# Binder design against single-stranded DNA-binding protein

Target sequence: MPGINKAILVGNICREPELRYLPGEIAVLNFMVATTEHIFKNGTPTEHTEKHSVIMWRNLAEIAYKQLRNGQLIYVEGKFRTRCAESKENIRSYHTEIVADHFKLLGRTKDFDTSVQPVREADAAR

Starting binder sequence: SSEEAERTLEEIHKLLAERLRELAEEISRKLGIPARVEAAKEDGVYMLFFSVGDERWRLRMRAR

Backbone model:
Amino acid sequence: MPGINKAILVGNICREPELRYLPGEIAVLNFMVATTEHIFKNGTPTEHTEKHSVIMWRNLAEIAYKQLRNGQLIYVEGKFRTRCAESKENIRSYHTEIVADHFKLLGRTKDFDTSVQPVREADAAR
Amino acid sequence: SSEEAERTLEEIHKLLAERLRELAEEISRKLGIPARVEAAKEDGVYMLFFSVGDERWRLRMRAR
């Protein structure tokens, strides 16, 4: 059965991008994107920040490395990739990252709010 | 500035609408489920509506 694997982020780079090369001259870029939303939990206002691991390969990685800096507002699009790692003590950990295939640097920051909500039948009339 | 924030929101809104429409087309093609995107702006609030089957979500963005 076919599926859809799509990740879209708009947020701030929160860890300086690192460029590495693997055997075969394969470029790999790693960085983090932070997204923050304001939610209510049991009537209490709560700020939730999620950090997302982003990876880019090959030519995209090299192009992005020249442009991306910690703190920048960025659009990222790609796929979720989850890998399993096991320690010497047989403890499994799962690591999810976004393998990006598109990005766009956006303006400075940050002076806007976003929210995503399900639309109920009454809200849909609007 | 307020103009810079507005330009950034317009850029994000246009970009997201384009990419979400491509996603909606992929969902419809691969899964046979109706999907669509609607874009709107009202009183400085930029909105995107994303529908898949009977489910609908709203993204709202505005300057602070």

All structures and outcomes described here were computed, and no affinity was measured.

## 1. A5S and R58V

Binder Ala5, in the first helix, had no stable contact, while Arg58, in the third strand, hydrogen-bonded to target Gln117, partly backbone to backbone. For this variant, binding was expected to be on par with the starting design's. Ser5 grazed target Asp111, and Val58 only brushed Gln117 and Val119, suggesting that the arginine's bonds were dispensable. Neither change was kept.

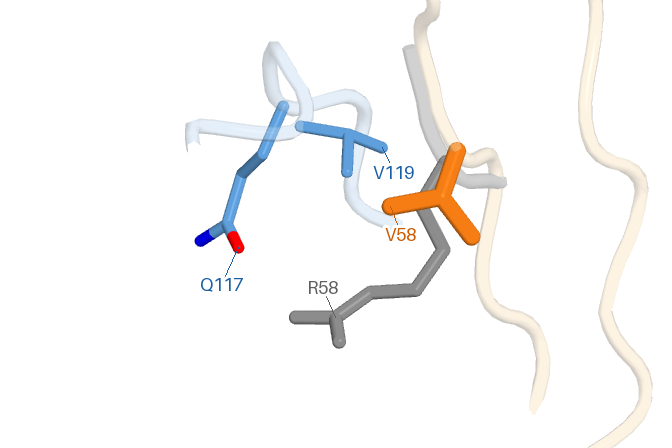
R58V beside target Gln117 and Val119, with the old side chain gray, the new one orange and target residues blue. These views use one predicted model apiece and draw its polar contacts as dashes; the text goes by what most predictions agree on, which may be fewer bonds.

## 2. L15N, L16F and E26R

In the binder's helix, Leu15 lay against target Tyr75 and Lys104, Leu16 against Tyr75, and Glu26 against Ile4. Carrying these changes, the binder was predicted to interact more weakly than the running best. The complex could not be modelled reliably, although polar asparagine would plausibly cover the tyrosine ring less well than leucine. The changes were dropped.

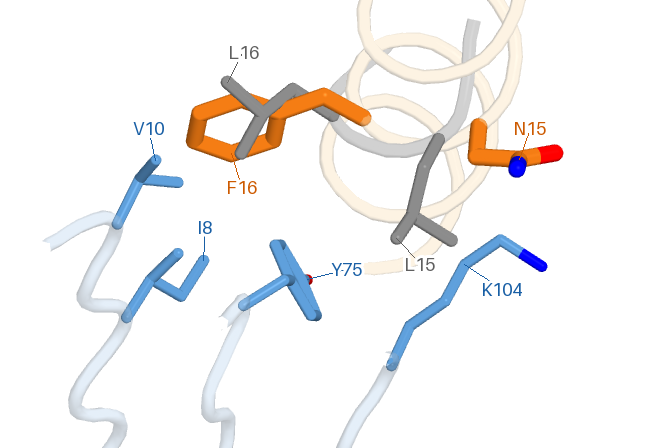
L16F and L15N with target Ile8, Val10, Tyr75 and Lys104.

## 3. E11R, K30R and R58L

Binder Glu11 formed a salt bridge with target Lys104 and touched Leu106, Lys30 rested on Ile4, and Arg58 bonded to Gln117. The predicted verdict on binding was neutral. Arg11 and Arg30 hydrogen-bonded to the target backbone at Leu105 and Gly3, respectively, while Leu58 skimmed Val119. The new bonds may have offset those lost, and the starting design was retained.

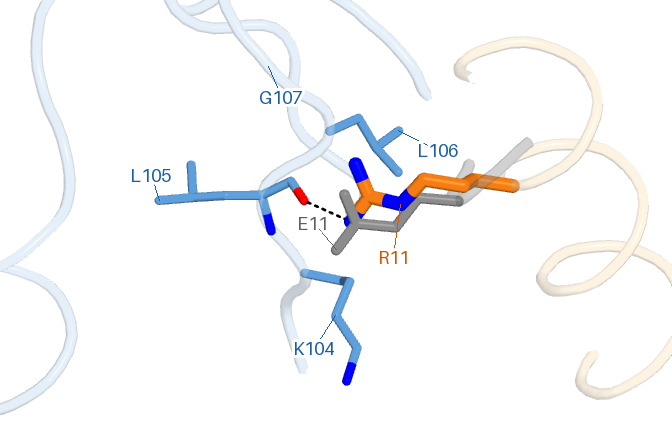
E11R near target Lys104, Leu105, Leu106 and Gly107.

## 4. R56Q and M61I

In the binder's third strand, Arg56 paired with the backbone of target Val119 and leaned on that residue, while Met61 contacted Thr114. With both changes in place, predicted binding fell, and they were discarded. No dependable arrangement emerged, so it remained unclear whether the shorter glutamine or the branched isoleucine was responsible.

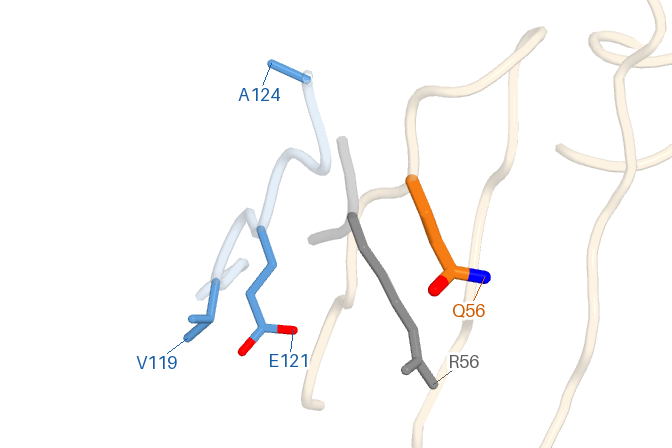
R56Q with target Val119, Glu121 and Ala124.

## 5. R19N and W57F

Binder Arg19 lay against target Tyr75, hydrogen-bonded to His102 and formed a salt bridge with Glu77; Trp57 rested on Pro118. Under these changes, the interface was predicted to weaken. The binder's placement was uncertain, but both replacements were smaller and may have left target surface uncovered. Neither was adopted.

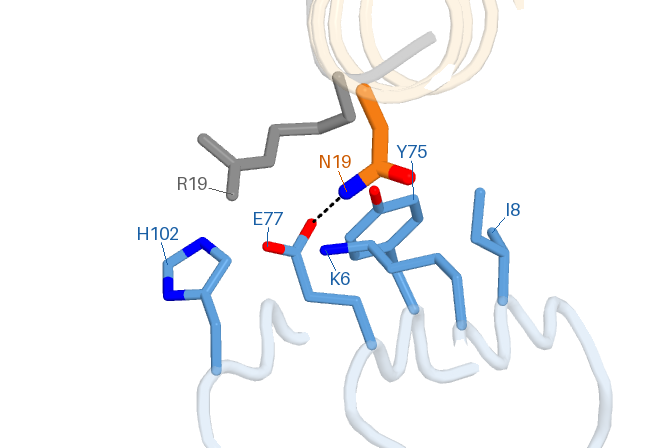
R19N among target Lys6, Ile8, Tyr75, Glu77 and His102.

## 6. L31I and L59F

Binder Leu31, late in the helix, touched target Pro2 and Ile4, and strand residue Leu59 touched Val116. The pair weakened predicted binding and was rejected. Ile31 kept Ile4 but lost Pro2, while Phe59 still met Val116. Since both sites stayed hydrophobic, side-chain shape probably mattered.

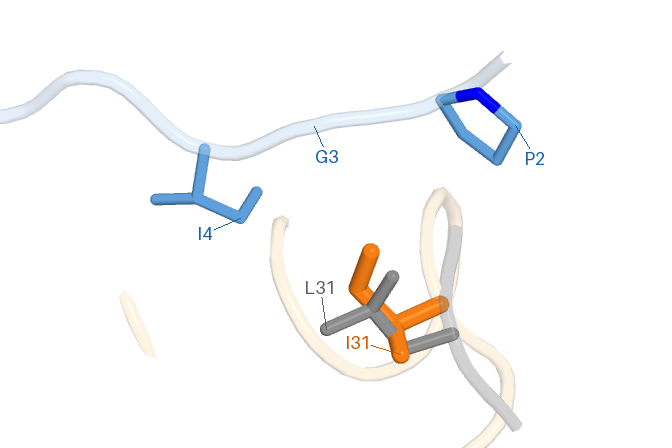
L31I beside target Pro2, Gly3 and Ile4.

## 7. A5S, E18D and A63L

Binder helix residues Ala5 and Glu18 had no lasting contacts, and strand residue Ala63 only grazed target Asp111 and Phe112. This variant was expected to bind more strongly and became the running best.

Ser5 settled against target Thr109 and Lys110, hydrogen-bonding to the latter's backbone. Leu63 lightly touched the same loop, and Asp18 stayed unengaged. Binder Ser2 also gained a hydrogen bond to Lys110, and Thr8 met Gly107 and bonded to the Arg108 backbone. A firmer hold on this loop probably explained the gain. A5S had not produced that hold in trial 1, so it could not be credited alone.

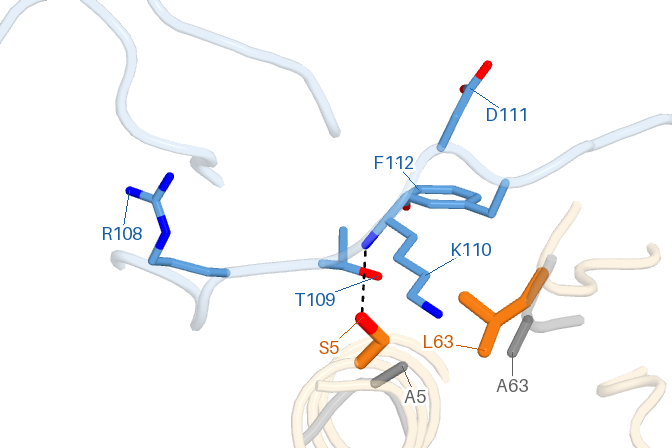
A5S and A63L around target residues Arg108 to Phe112.

## 8. L23Q and R58S

Binder Leu23 rested on target Lys6, and Arg58 paired with the Gln117 backbone. Carrying both changes, the binder formed a weaker predicted interaction than the running best. Both contacts survived, although binder Lys30 lost touch with target Ile4. Earlier replacements of Arg58 had been tolerated, hinting that glutamine suited the hydrocarbon stem of Lys6 poorly, but the serine could not be excluded. Both were set aside.

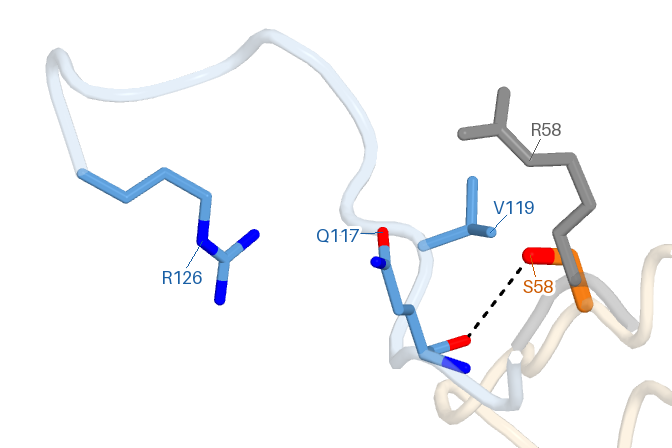
R58S with target Gln117, Val119 and Arg126.

## 9. S1W, S5K and E11L

Binder Ser1 had no persistent partner, Ser5 held the target loop at Thr109 and Lys110, and Glu11 touched Leu106. The predicted verdict was strongly unfavorable, and nothing was carried forward. No trustworthy complex was obtained. A long, positive lysine might fit badly where serine had nestled beside target Lys110, though the other changes could have contributed.

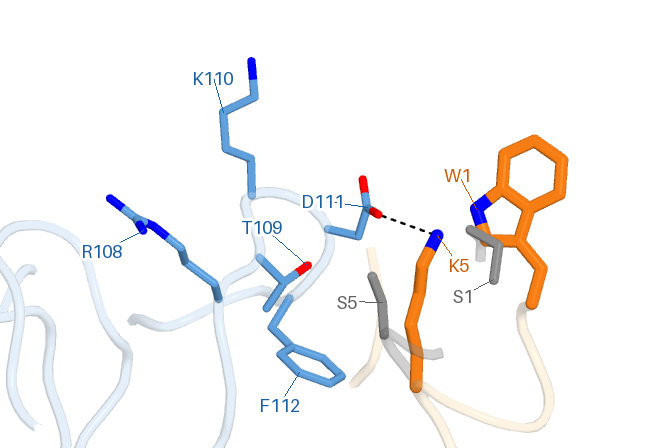
S5K and S1W near target residues Arg108 to Phe112.

## 10. L9A, L15F and R60Y

Binder Leu9 contacted target Phe112, Leu15 lay on Tyr75 and Lys104, and Arg60 paired with the Ser115 backbone. With these changes in place, predicted binding fell sharply, and the running best stood.

Ala9 still reached Phe112, Phe15 added target His102, and Tyr60 leaned on Ser115. Binder Leu61's position, then held by methionine, also met Phe112, as did Leu63. However, binder Ser2 and Ser5 lost their hold on the Thr109–Lys110 loop, which apparently mattered more than the added packing.

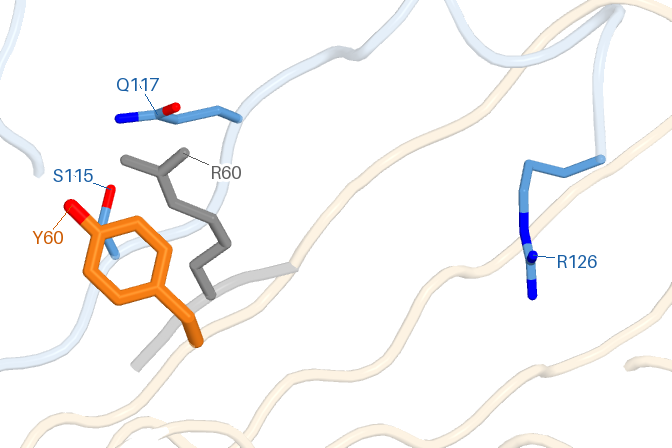
R60Y with target Ser115, Gln117 and Arg126.

## 11. R19F and R60T

Binder Arg19 touched target Tyr75 and formed a salt bridge with Glu77, while Arg60 paired with the Ser115 backbone. Under these changes, the interface was predicted to strengthen, giving a new running best.

Phe19 lay across target Lys6, Ile8 and Glu77, and Thr60 preserved the strand pairing. Binder Glu26 gained a salt bridge with Lys6, although Glu22 now sat near the like-charged Glu77 and Leu16 drew away from Tyr75. Covering Ile8 and the neighboring hydrocarbon stems with a ring plausibly outweighed the lost salt bridge.

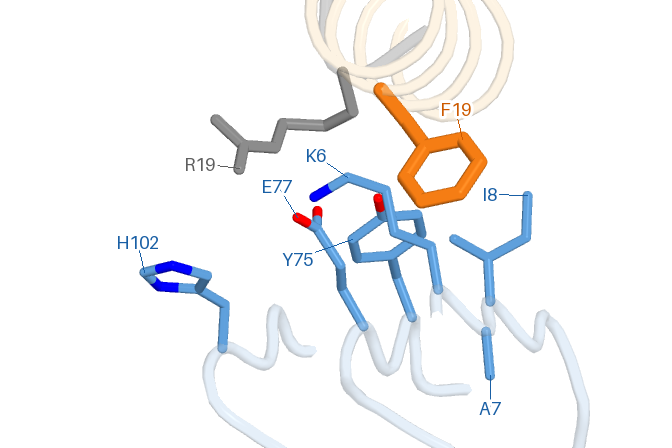
R19F among target Lys6, Ala7, Ile8, Tyr75, Glu77 and His102.

## 12. S2E and T60R

Binder Ser2 hydrogen-bonded to target Lys110, and Thr60 paired with the Ser115 backbone. The changes had no appreciable effect on predicted binding and were not kept. Glu2 formed a salt bridge with Lys110, and Arg60 maintained the pairing. This pointed to Phe19 as the main source of the preceding gain, unless Glu2 masked a cost of restoring arginine.

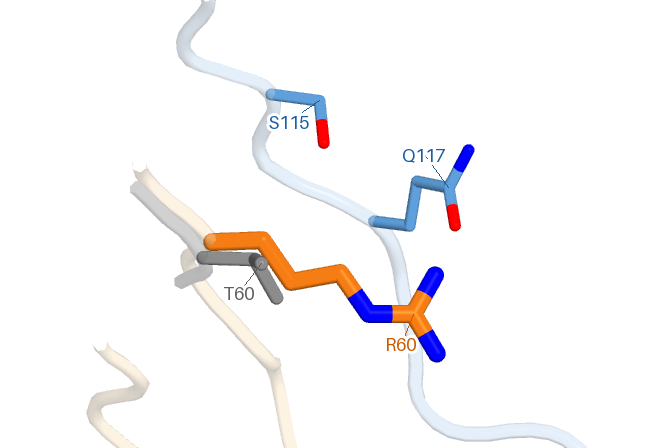
T60R beside target Ser115 and Gln117.

## 13. L9F, L15I and F19Y

Along the binder's helix, Leu9 touched target Phe112, Leu15 touched Tyr75 and Lys104, and Phe19 covered Lys6, Ile8 and Glu77. This variant was expected to bind far more weakly than the running best and was abandoned. Its position on the target was unresolved. Added bulk, altered branching or a buried hydroxyl could each have disturbed a closely fitted surface.

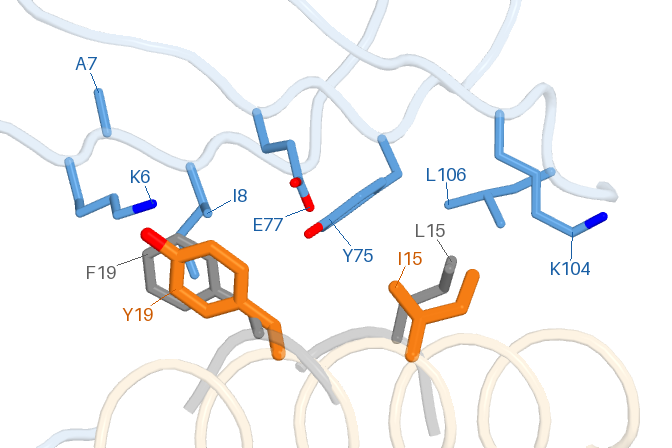
F19Y and L15I with target Lys6, Ile8, Tyr75, Glu77, Lys104 and Leu106.

## 14. T8V, L16F and I27V

Binder Thr8 hydrogen-bonded to the backbone of target Gly107 and Arg108, Leu16 skimmed Ile8 and Tyr75, and Ile27 rested on Ile4. Carrying these changes, the binder formed a much weaker predicted interaction, so none was retained.

Phe16 pressed on Ile8 and Val27 kept Ile4, but Val8 merely brushed target Leu73 and Leu106. Binder Ser2 and Ser5 also released the loop. Valine resembles threonine in shape but lacks its hydroxyl, making the lost hydrogen bonds a likely cause.

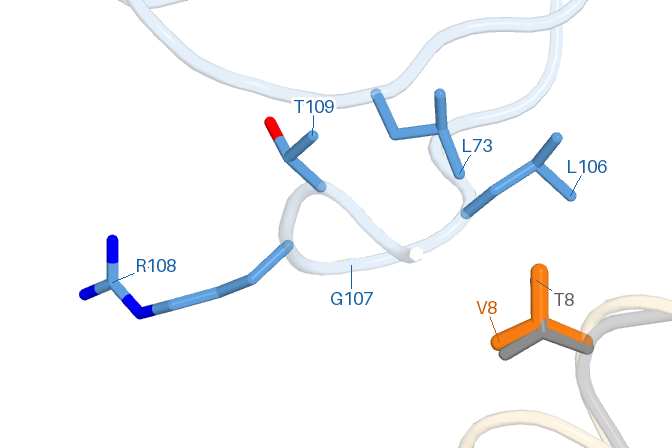
T8V near target Leu73 and residues Leu106 to Thr109.

## 15. R62H and L63W

Near the end of the binder's strand, Arg62 paired with the backbone of target Asp113, and Leu63 lay against Lys110. The predicted verdict was heavily unfavorable, leaving the running best unchanged. With no credible model of the complex, crowding of the loop by tryptophan was only one possible explanation.

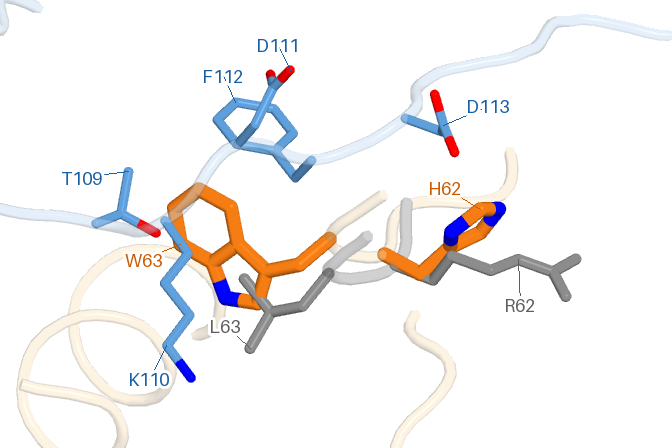
L63W and R62H, laid onto the earlier design's pose, with target residues Thr109 to Asp113.

## 16. K30H and R64H

Binder Lys30 hydrogen-bonded to the backbone of target Gly3. The terminal Arg64 touched His38 and Phe112 and formed salt bridges with Asp111 and Asp113. With both histidines in place, predicted binding declined, and they were dropped. His30 lost contact, while His64 kept its packing and backbone bond but replaced the salt bridges with a hydrogen bond to Asp113. Shorter and mostly uncharged, histidine probably lacked the reach and charge these sites favored.

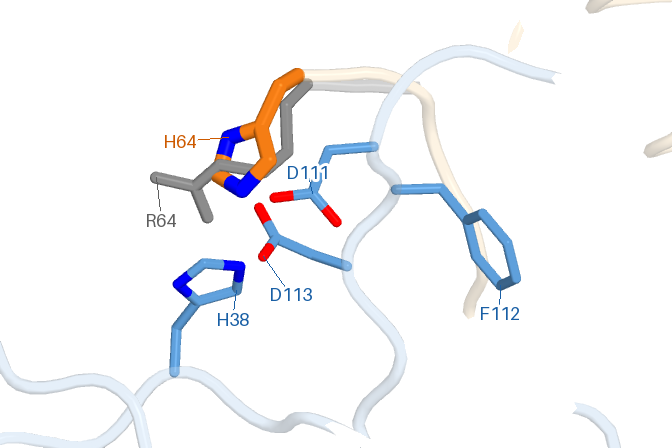
R64H with target His38, Asp111, Phe112 and Asp113.

## 17. E22R and M61L

Binder Glu22 sat close to the similarly charged target Glu77, and Met61 only grazed Phe112, Asp113 and Thr114. Under these changes, the interface was predicted to become stronger, and both were kept. Arg22 formed a salt bridge with Glu77, while Leu61 fitted against Phe112 and Thr114. Turning repulsion into attraction and tightening the packing may both have helped.

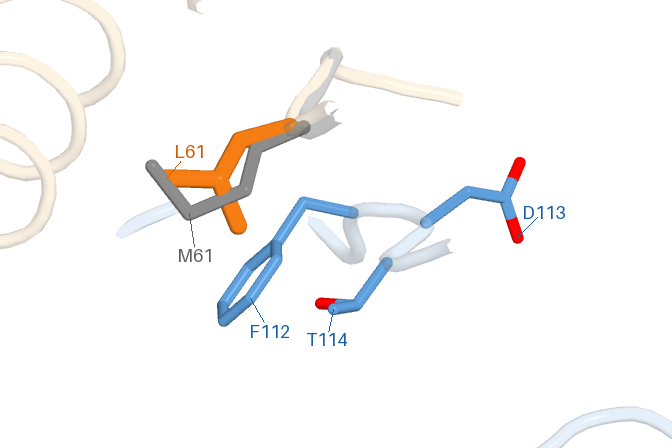
M61L against target Phe112, Asp113 and Thr114.

## 18. The final design and the target's preferences

The best design overall came from trial 17 and carried A5S, E18D, R19F, E22R, R60T, M61L and A63L. Its interface was modelled with confidence, and its predicted binding was far stronger than the starting design's.

Final binder sequence: SSEESERTLEEIHKLLADFLRRLAEEISRKLGIPARVEAAKEDGVYMLFFSVGDERWRLTLRLR

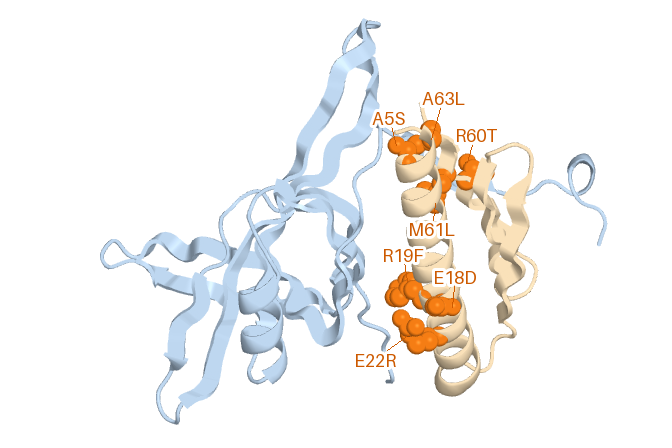
The final complex, with the target pale blue, the binder pale orange and side chains that differ from the start as orange spheres.

The predictions favored a binder that paired a strand with target Asp111 to Val119 and laid a helix over the adjoining surface, although changes were always tested in groups. On the helix, they favored small hydroxyl side chains at binder positions 5 and 8 to hold the Gly107–Lys110 loop. Hydrophobic packing came from Leu9 and Ile12 at target Phe112, Leu15 at Tyr75, Phe19 at Ile8, and Ile27 and Leu31 at Ile4. On the strand, leucines suited positions 59, 61 and 63, whereas positions 58 and 60 tolerated some variety.

Complementary charges bordered this packing: binder Arg22 faced target Glu77, Glu26 faced Lys6, and Arg64 faced Asp111 and Asp113. The predictions argued against giving up these pairs, replacing Leu9 or Leu15, and adding aromatic bulk at positions 16, 59 or 63. Above all, they disfavored loosening the hold on the target's loop, which accompanied both large losses whose structures could be interpreted.